A tyrosine on a strand of PAE2518, a UPF0248 protein from Pyrobaculum, distinguishes this target site: four side chains of the starting nanobody gather around it. All structures and binding effects described here are inferred by computation, not observed in experiments.

Target sequence: MKQIFNKLKWTGKKAYFWYVSRGGAGGEEVASTDDVVEVGSEGLVIRVGSQERYIPYHRIVEIRLESGEVLLNRRK

Starting nanobody: QVQLVETGGGLVQPGGSLRLSCTASGFTGIRLANYWVRQAPGKGLEWLSGISGDGDSASYARSVKGRFTISRDNAKNTLYLQMNSLQPDDTAVYFCVKLARDPVTGRIYAYWGQGTQVTVSS

Predicted complex (target, then binder):
């Protein structure tokens, strides 16, 4: 997981990722790699408006390039 | 309320072509990526193609690459899928998906159309 986000950072490619969130529609929310503040060993720090959130990698269920190519899909 | 309406589906013979359109109404967010997905009878969703918010970058699933072309007209809030060389296993309900950012909250939302039927049969 960390390697996917580090590769996106290195190549400058924009992606979107879906993660499990109890406050989200259908139990999920979507974020952009442009919103990532930190790529950690077990999760991401992302910025949402004026706030920061920590998203553990195990909550991420899908990652897509901006063009739509799927990098990860593990939805049940 | 944002609503997406797909049009352009129908019955076509093998080898034929169709152009799908997806027009958004009530759209107020910052435009991000758009996608086409399909669901064949009795099967799960299959991602087909995506296009960046500005229209400059596109990608395709291997199953449709070379046959389908995605495009968008942001002035009309419309997403297109040109489908050529259609075969019976392309029969499905086709959905558009549009991502948008709410500039007030900073959140990203995904909106889905109702779907349009494409049937490829001799």
């Amino acid at each position: 997981m960390k390697q996917i986000f580090n590769k996106l950072k290195w190549t400058g490619k924009k992606a979107y990722f879906w993660y499990v969130s109890r406050g989200g529609a259908g139990g999920e929310e979507v974020a952009s790699t442009d919103d990532v503040v930190e790529v950690g060993s077990e999760g991401l720090v992302i910025r949402v408006g004026s706030q920061e959130r920590y998203i553990p990698y195990h909550r991420i269920v899908e990652i897509r390039l901006e063009s739509g190519e799927v990098l990860l899909n593990r939805r049940k | 309320q944002v609503q997406l309406v797909e049009t352009g589906g129908g019955l076509v013979q093998p080898g034929g072509s169709l152009r799908l359109s997806c027009t958004a109404s009530g759209f107020t967010g910052i435009r991000l990526a758009n996608y086409w997905v399909r669901q064949a009878p009795g099967k799960g969703l299959e991602w087909l193609s995506g296009i960046s918010g500005d229209g400059d970058s596109a990608s395709y699933a291997r199953s449709v690459k070379g046959r389908f072309t995605i495009s968008r007209d942001n002035a009309k809030n419309t997403l297109y899928l040109q489908m050529n060389s259609l075969q019976p296993d392309d029969t499905a309900v086709y959905f558009c998906v549009k991502l948008a950012r709410d500039p007030v909250t900073g959140r990203i939302y995904a909106y889905w159309g109702q779907g349009t039927q494409v049937t490829v049969s001799s």

Numbering runs sequentially along each chain, without an antibody scheme, and residues are the binder's unless marked as the target's. Leu32 and Ala33 of CDR1 and Leu99 and Ile108 of CDR3 surround target Tyr16. CDR2 follows the target loop from Glu66 to Glu69, while Arg101 and Arg107 pair with target Asp35 and Glu29. Each trial modifies the working design, the best variant so far, and is compared with it.

What does p.Ser57Trp + p.Arg107Met do to the starting nanobody?

Result: It is predicted to diminish binding. Ser57 in CDR2 grazes target Ser67, and Arg107 in CDR3 forms a salt bridge with target Glu29, despite the like charge of target Arg53 nearby. Methionine cannot supply that bridge, a plausible cost, but the variant has no reliable modelled pose.

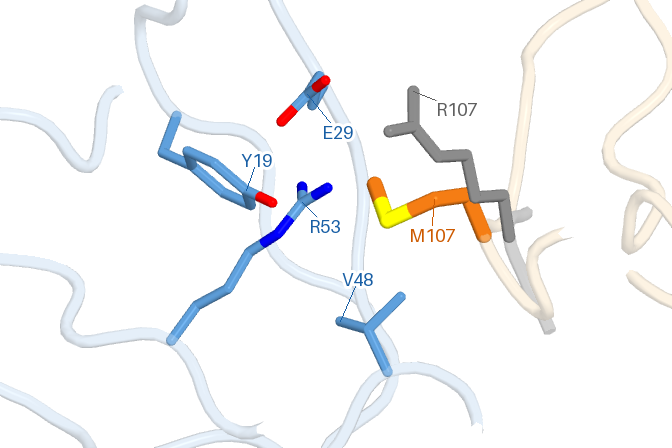
The p.Arg107Met site, with the old side chain gray, the new one orange, and target Tyr19, Glu29, Val48 and Arg53 blue. Only one of the repeated predictions is pictured each time, with dashes for its possible hydrogen bonds; the text follows the consensus of the predictions, so the two can differ.

How does p.Leu99Trp + p.Thr105Gln fare in CDR3?

Result: It scores far below the working design. Leu99 rests against target Tyr16 and Trp18, while Thr105 skims target Val48 and Gly49. Tryptophan may be too bulky beside those rings, though the mutant's placement is too uncertain to tell.

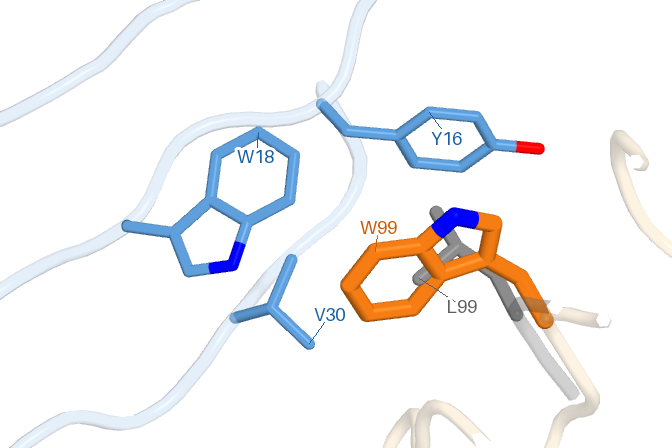
Mutation p.Leu99Trp beside target Tyr16, Trp18 and Val30.

What follows from p.Arg31Ser + p.Asn34Ala + p.Asp56Ser?

Result: The trio is predicted to boost binding and enters the working design. None of these CDR1 and CDR2 positions touches the target consistently, before or after, so contacts do not explain the gain.

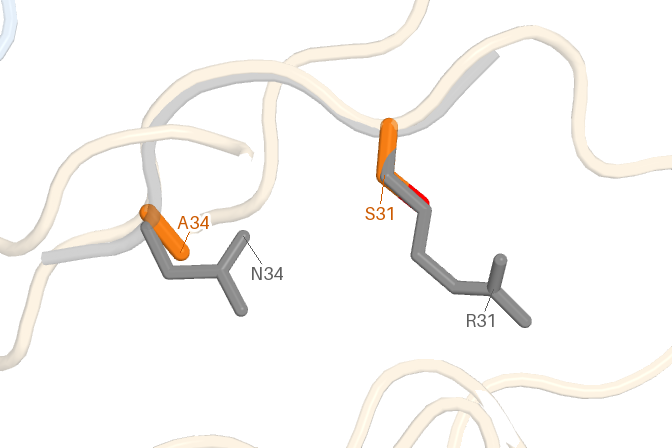
Mutations p.Arg31Ser + p.Asn34Ala, with no target residue near enough to draw.

What is the effect of p.Gly50Gln + p.Arg101Lys?

Result: The pair is computed to be unfavorable. Gly50 in CDR2 brushes target Ser67, whereas glutamine lies against target Gly68. Lys101 preserves the bridge to target Asp35. Tyr35 loses target Gly68 and Ile108 loses target Tyr16, suggesting that existing packing is disturbed.

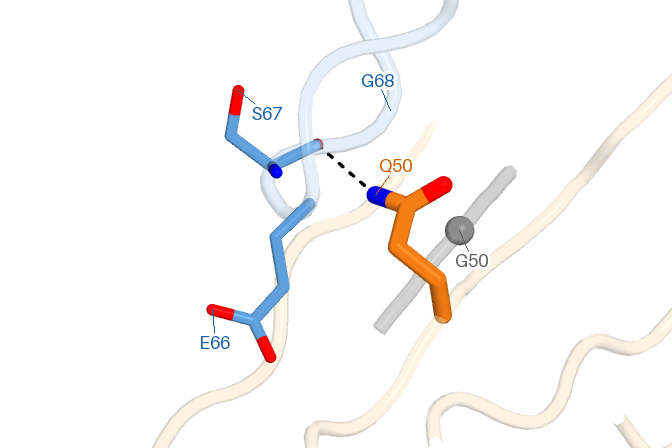
Mutation p.Gly50Gln near target Glu66, Ser67 and Gly68.

How does p.Ala58Thr + p.Ala110Gln compare?

Result: It scores above the working design and replaces it. Position 58 stays in marginal contact with target Ser67. Ala110 in CDR3 scarcely reaches target Trp18 and Val30, but the longer, polar glutamine hydrogen-bonds to that tryptophan, a plausible source of the gain. Ser57 also settles against target Ser67, while Tyr35 leaves target Arg64.

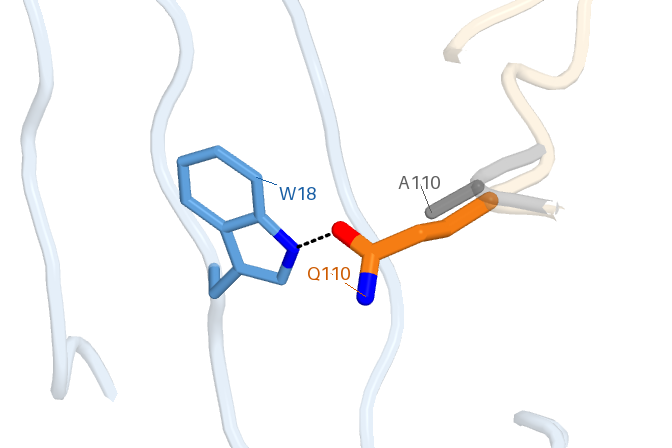
Mutation p.Ala110Gln with target Trp18.

What happens with p.Ser59Lys + p.Arg101Lys?

Result: This trial is predicted to be damaging. Ser59 in CDR2 hydrogen-bonds to the backbone of target Ser67 and Glu69; lysine trades those bonds for a salt bridge with that glutamate. Lys101 still pairs with target Asp35, but Trp47 loses target Arg64 and Ser57 loses target Ser67. The added charge pair apparently cannot compensate.

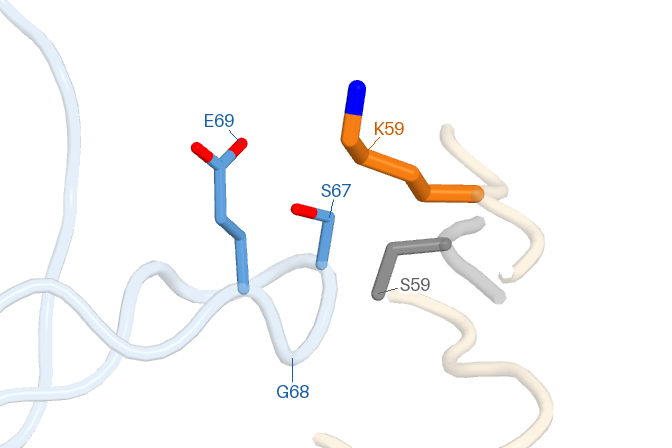
Mutation p.Ser59Lys alongside target Ser67, Gly68 and Glu69.

Where does p.Ser52Gly + p.Gln110Asn stand?

Result: It is predicted to diminish binding sharply. Glycine gives up most of Ser52's contact with target Glu66, and asparagine, one carbon shorter than glutamine, loses the hydrogen bond to target Trp18. Gly53 gains a backbone hydrogen bond to target Glu66, but Ser59 loses both of its bonds. Either shortening could be responsible.

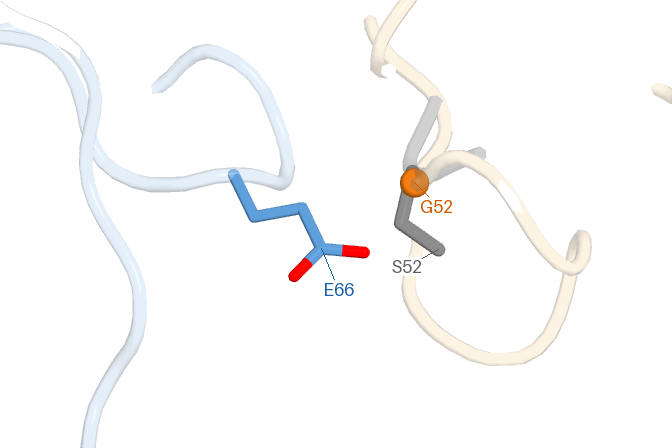
Mutation p.Ser52Gly next to target Glu66.

What about p.Ser52Asn + p.Arg101His?

Result: The variant scores below the working design. Asparagine maintains contact with target Glu66, although Ser57 slips off target Ser67. Histidine, shorter than arginine and mostly uncharged, loses the salt bridge to target Asp35, a likely cost.

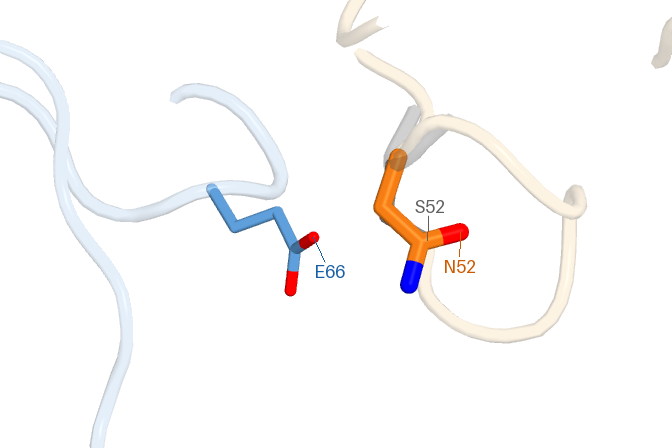
Mutation p.Ser52Asn with target Glu66.

And p.Ser52Tyr + p.Arg101His?

Result: This combination is computed to be strongly unfavorable. The bridge to target Asp35 and Ser57's packing disappear again. Tyrosine spreads across target Glu66 and Ser67, and Ser59 loses its bond to target Glu69. Only position 52 differs from the previous trial, suggesting that a large ring fits this loop less well than asparagine.

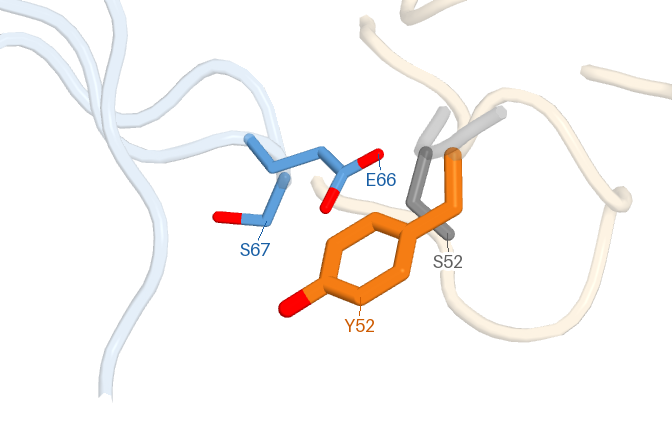
Mutation p.Ser52Tyr beside target Glu66 and Ser67.

What comes of p.Leu32Phe + p.Ile51Leu?

Result: The pair is predicted to be severely damaging. Phenylalanine meets target Tyr16 as leucine does, and position 51 still only grazes target Glu66 and Ser67. The contacts leave this large drop unexplained.

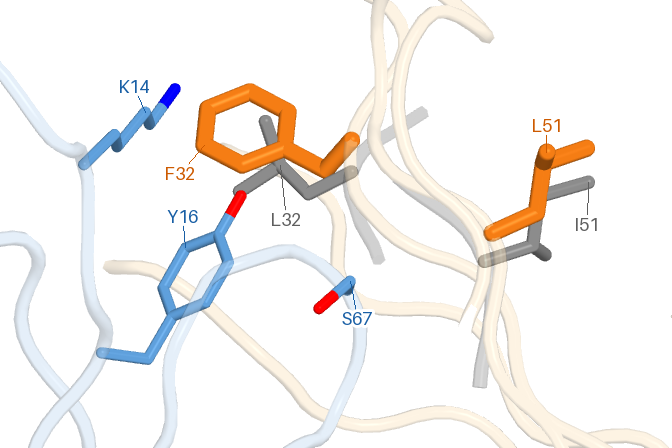
Mutations p.Leu32Phe + p.Ile51Leu with target Lys14, Tyr16 and Ser67.

How does the design respond to p.Ala34Asp + p.Ser57Thr + p.Ala100Gly?

Result: These mutations are predicted to diminish binding. Positions 34 and 100 make no lasting target contact either way, and threonine loses Ser57's packing against target Ser67. Tyr35 picks up that serine, but Ala33 leaves target Tyr16 and Ser59 loses both bonds to the target backbone, perhaps because the binder's loops shift.

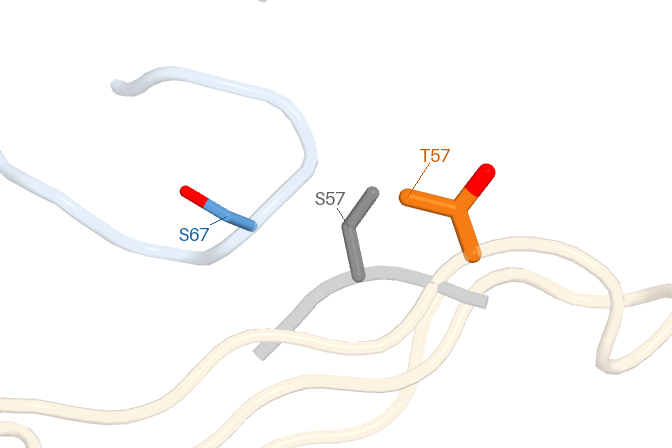
Mutation p.Ser57Thr near target Ser67.

What does p.Gly53Ala + p.Ser57Asp do in CDR2?

Result: It is predicted to be tolerated, scoring about level with the working design, which stays unchanged. Aspartate keeps the contact with target Ser67. New hydrogen bonds link the backbones of Ala53 and Thr105 to target Glu66 and Gly49 respectively, without evident benefit.

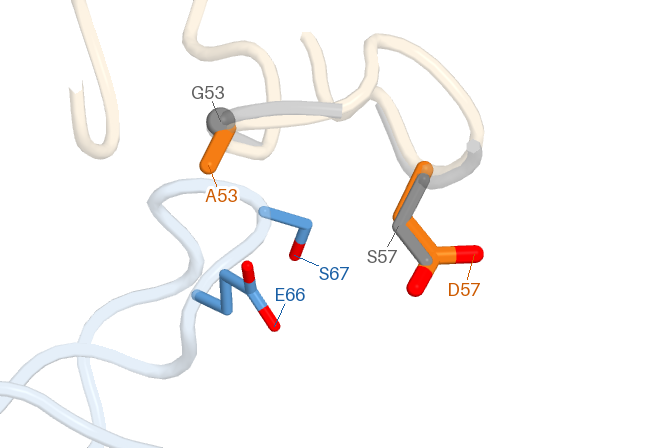
Mutations p.Gly53Ala + p.Ser57Asp by target Glu66 and Ser67.

How does p.Ile51Tyr + p.Ser59Lys + p.Arg101His fare?

Result: It scores far below the working design. Position 51 remains peripheral, Lys59 again swaps hydrogen bonds for a bridge to target Glu69, and His101 loses target Asp35. Tyr35 replaces Trp47 against target Arg64, and Ser57 loses its packing. Disrupting two polar anchors together may explain the size of the drop.

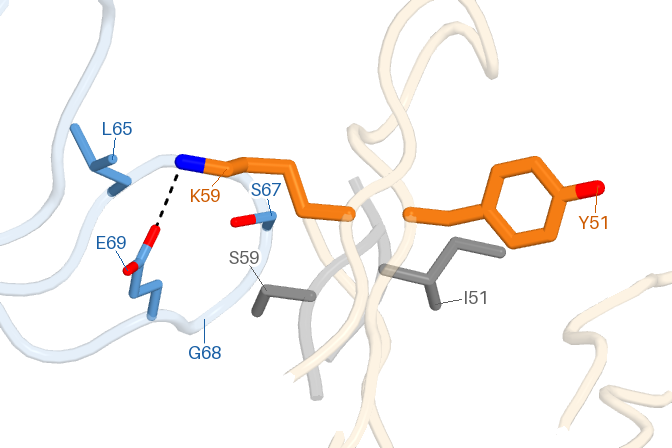
Mutations p.Ile51Tyr + p.Ser59Lys with target Leu65, Ser67, Gly68 and Glu69.

What is predicted for p.Ile51Leu + p.Ser52Thr?

Result: The change is computed to be unfavorable. Position 51 loses its faint contacts, while threonine stays against target Glu66. Ala33 and Tyr35 gain contacts with that target loop, but Ser57 and Ser59 stop packing against target Ser67, and Trp47 leaves target Arg64. Even conservative substitutions seem able to unsettle CDR2.

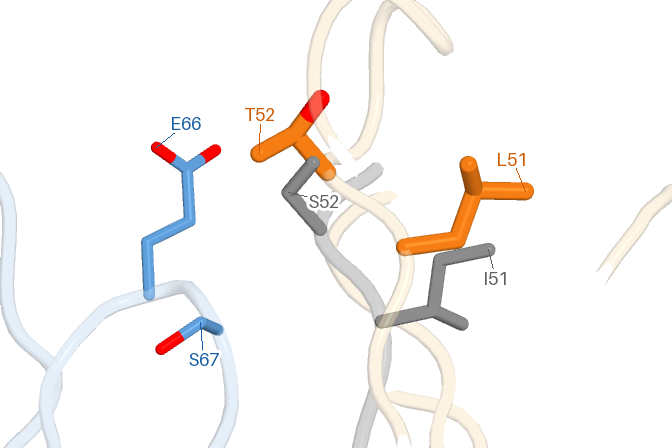
Mutations p.Ile51Leu + p.Ser52Thr near target Glu66 and Ser67.

What follows from p.Ser59Thr + p.Leu99Tyr?

Result: Together they are predicted to diminish binding greatly. Threonine still touches target Ser67 but, despite its hydroxyl, loses both hydrogen bonds to the target backbone. Tyr99 stays against target Tyr16 and Trp18, yet Leu32 and Gln110 lose their respective contacts with those rings. Extra bulk at either position may be the cause.

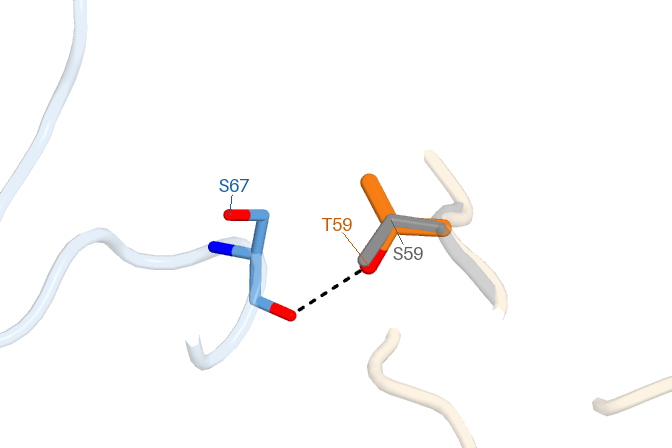
Mutation p.Ser59Thr beside target Ser67, with the old binder laid onto the new pose.

What is the effect of p.Ala33Tyr + p.Gly106Lys?

Result: The pair is predicted to be advantageous and is carried forward. Ala33 touches only target Tyr16, whereas tyrosine also reaches target Trp18, Arg64, Ser67 and Gly68. Lys106 turns a glancing contact with target Val48 and Gly49 into packing, probably through its long aliphatic stem. Ser59 adds a backbone-to-backbone bond with target Ser67 and Leu99 reaches target Val30, while Tyr35 leaves target Gly68. Both mutations may fill unused space, but neither is tested alone.

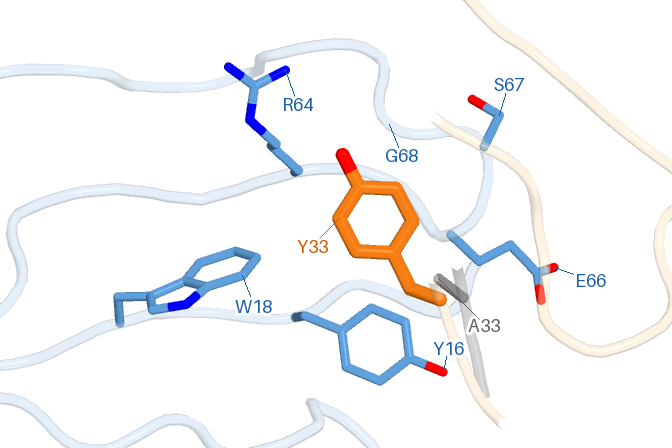
Mutation p.Ala33Tyr amid target Tyr16, Trp18, Arg64, Glu66, Ser67 and Gly68.

Which design comes out best overall?

This last working design, which scores far above the start and has a confidently predicted interface: QVQLVETGGGLVQPGGSLRLSCTASGFTGISLYAYWVRQAPGKGLEWLSGISGDGSSTSYARSVKGRFTISRDNAKNTLYLQMNSLQPDDTAVYFCVKLARDPVTKRIYQYWGQGTQVTVSS

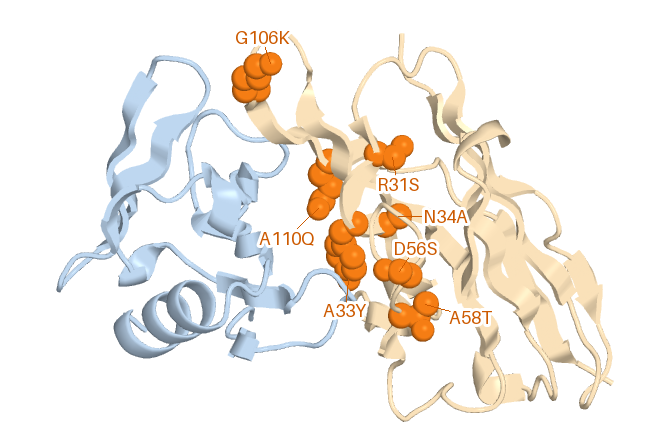
The final complex, with the target pale blue, the binder pale orange, and side chains that differ from the start as orange spheres.

What does this target want from a binder?

The predictions favor hydrophobic cover around target Tyr16 and Trp18: aliphatic Leu32, Leu99 and Ile108, an aromatic ring at 33, and beside them a glutamine at 110, long enough to hydrogen-bond. They favor arginines at 101 and 107 opposite target Asp35 and Glu29, and lysine at 106 against target Val48. Along the target's Glu66 to Glu69 loop, they prefer small serines at 52 and 59, the latter bonding to the backbone, with framework Trp47 packed alongside.

They argue against aromatic rings at 32, 52 or 99, loss of positive charge at 101 or 107, and replacement of Gly50, Ile51, Ser52 or Ser59. Because every trial combines mutations, these preferences for individual positions remain inferences.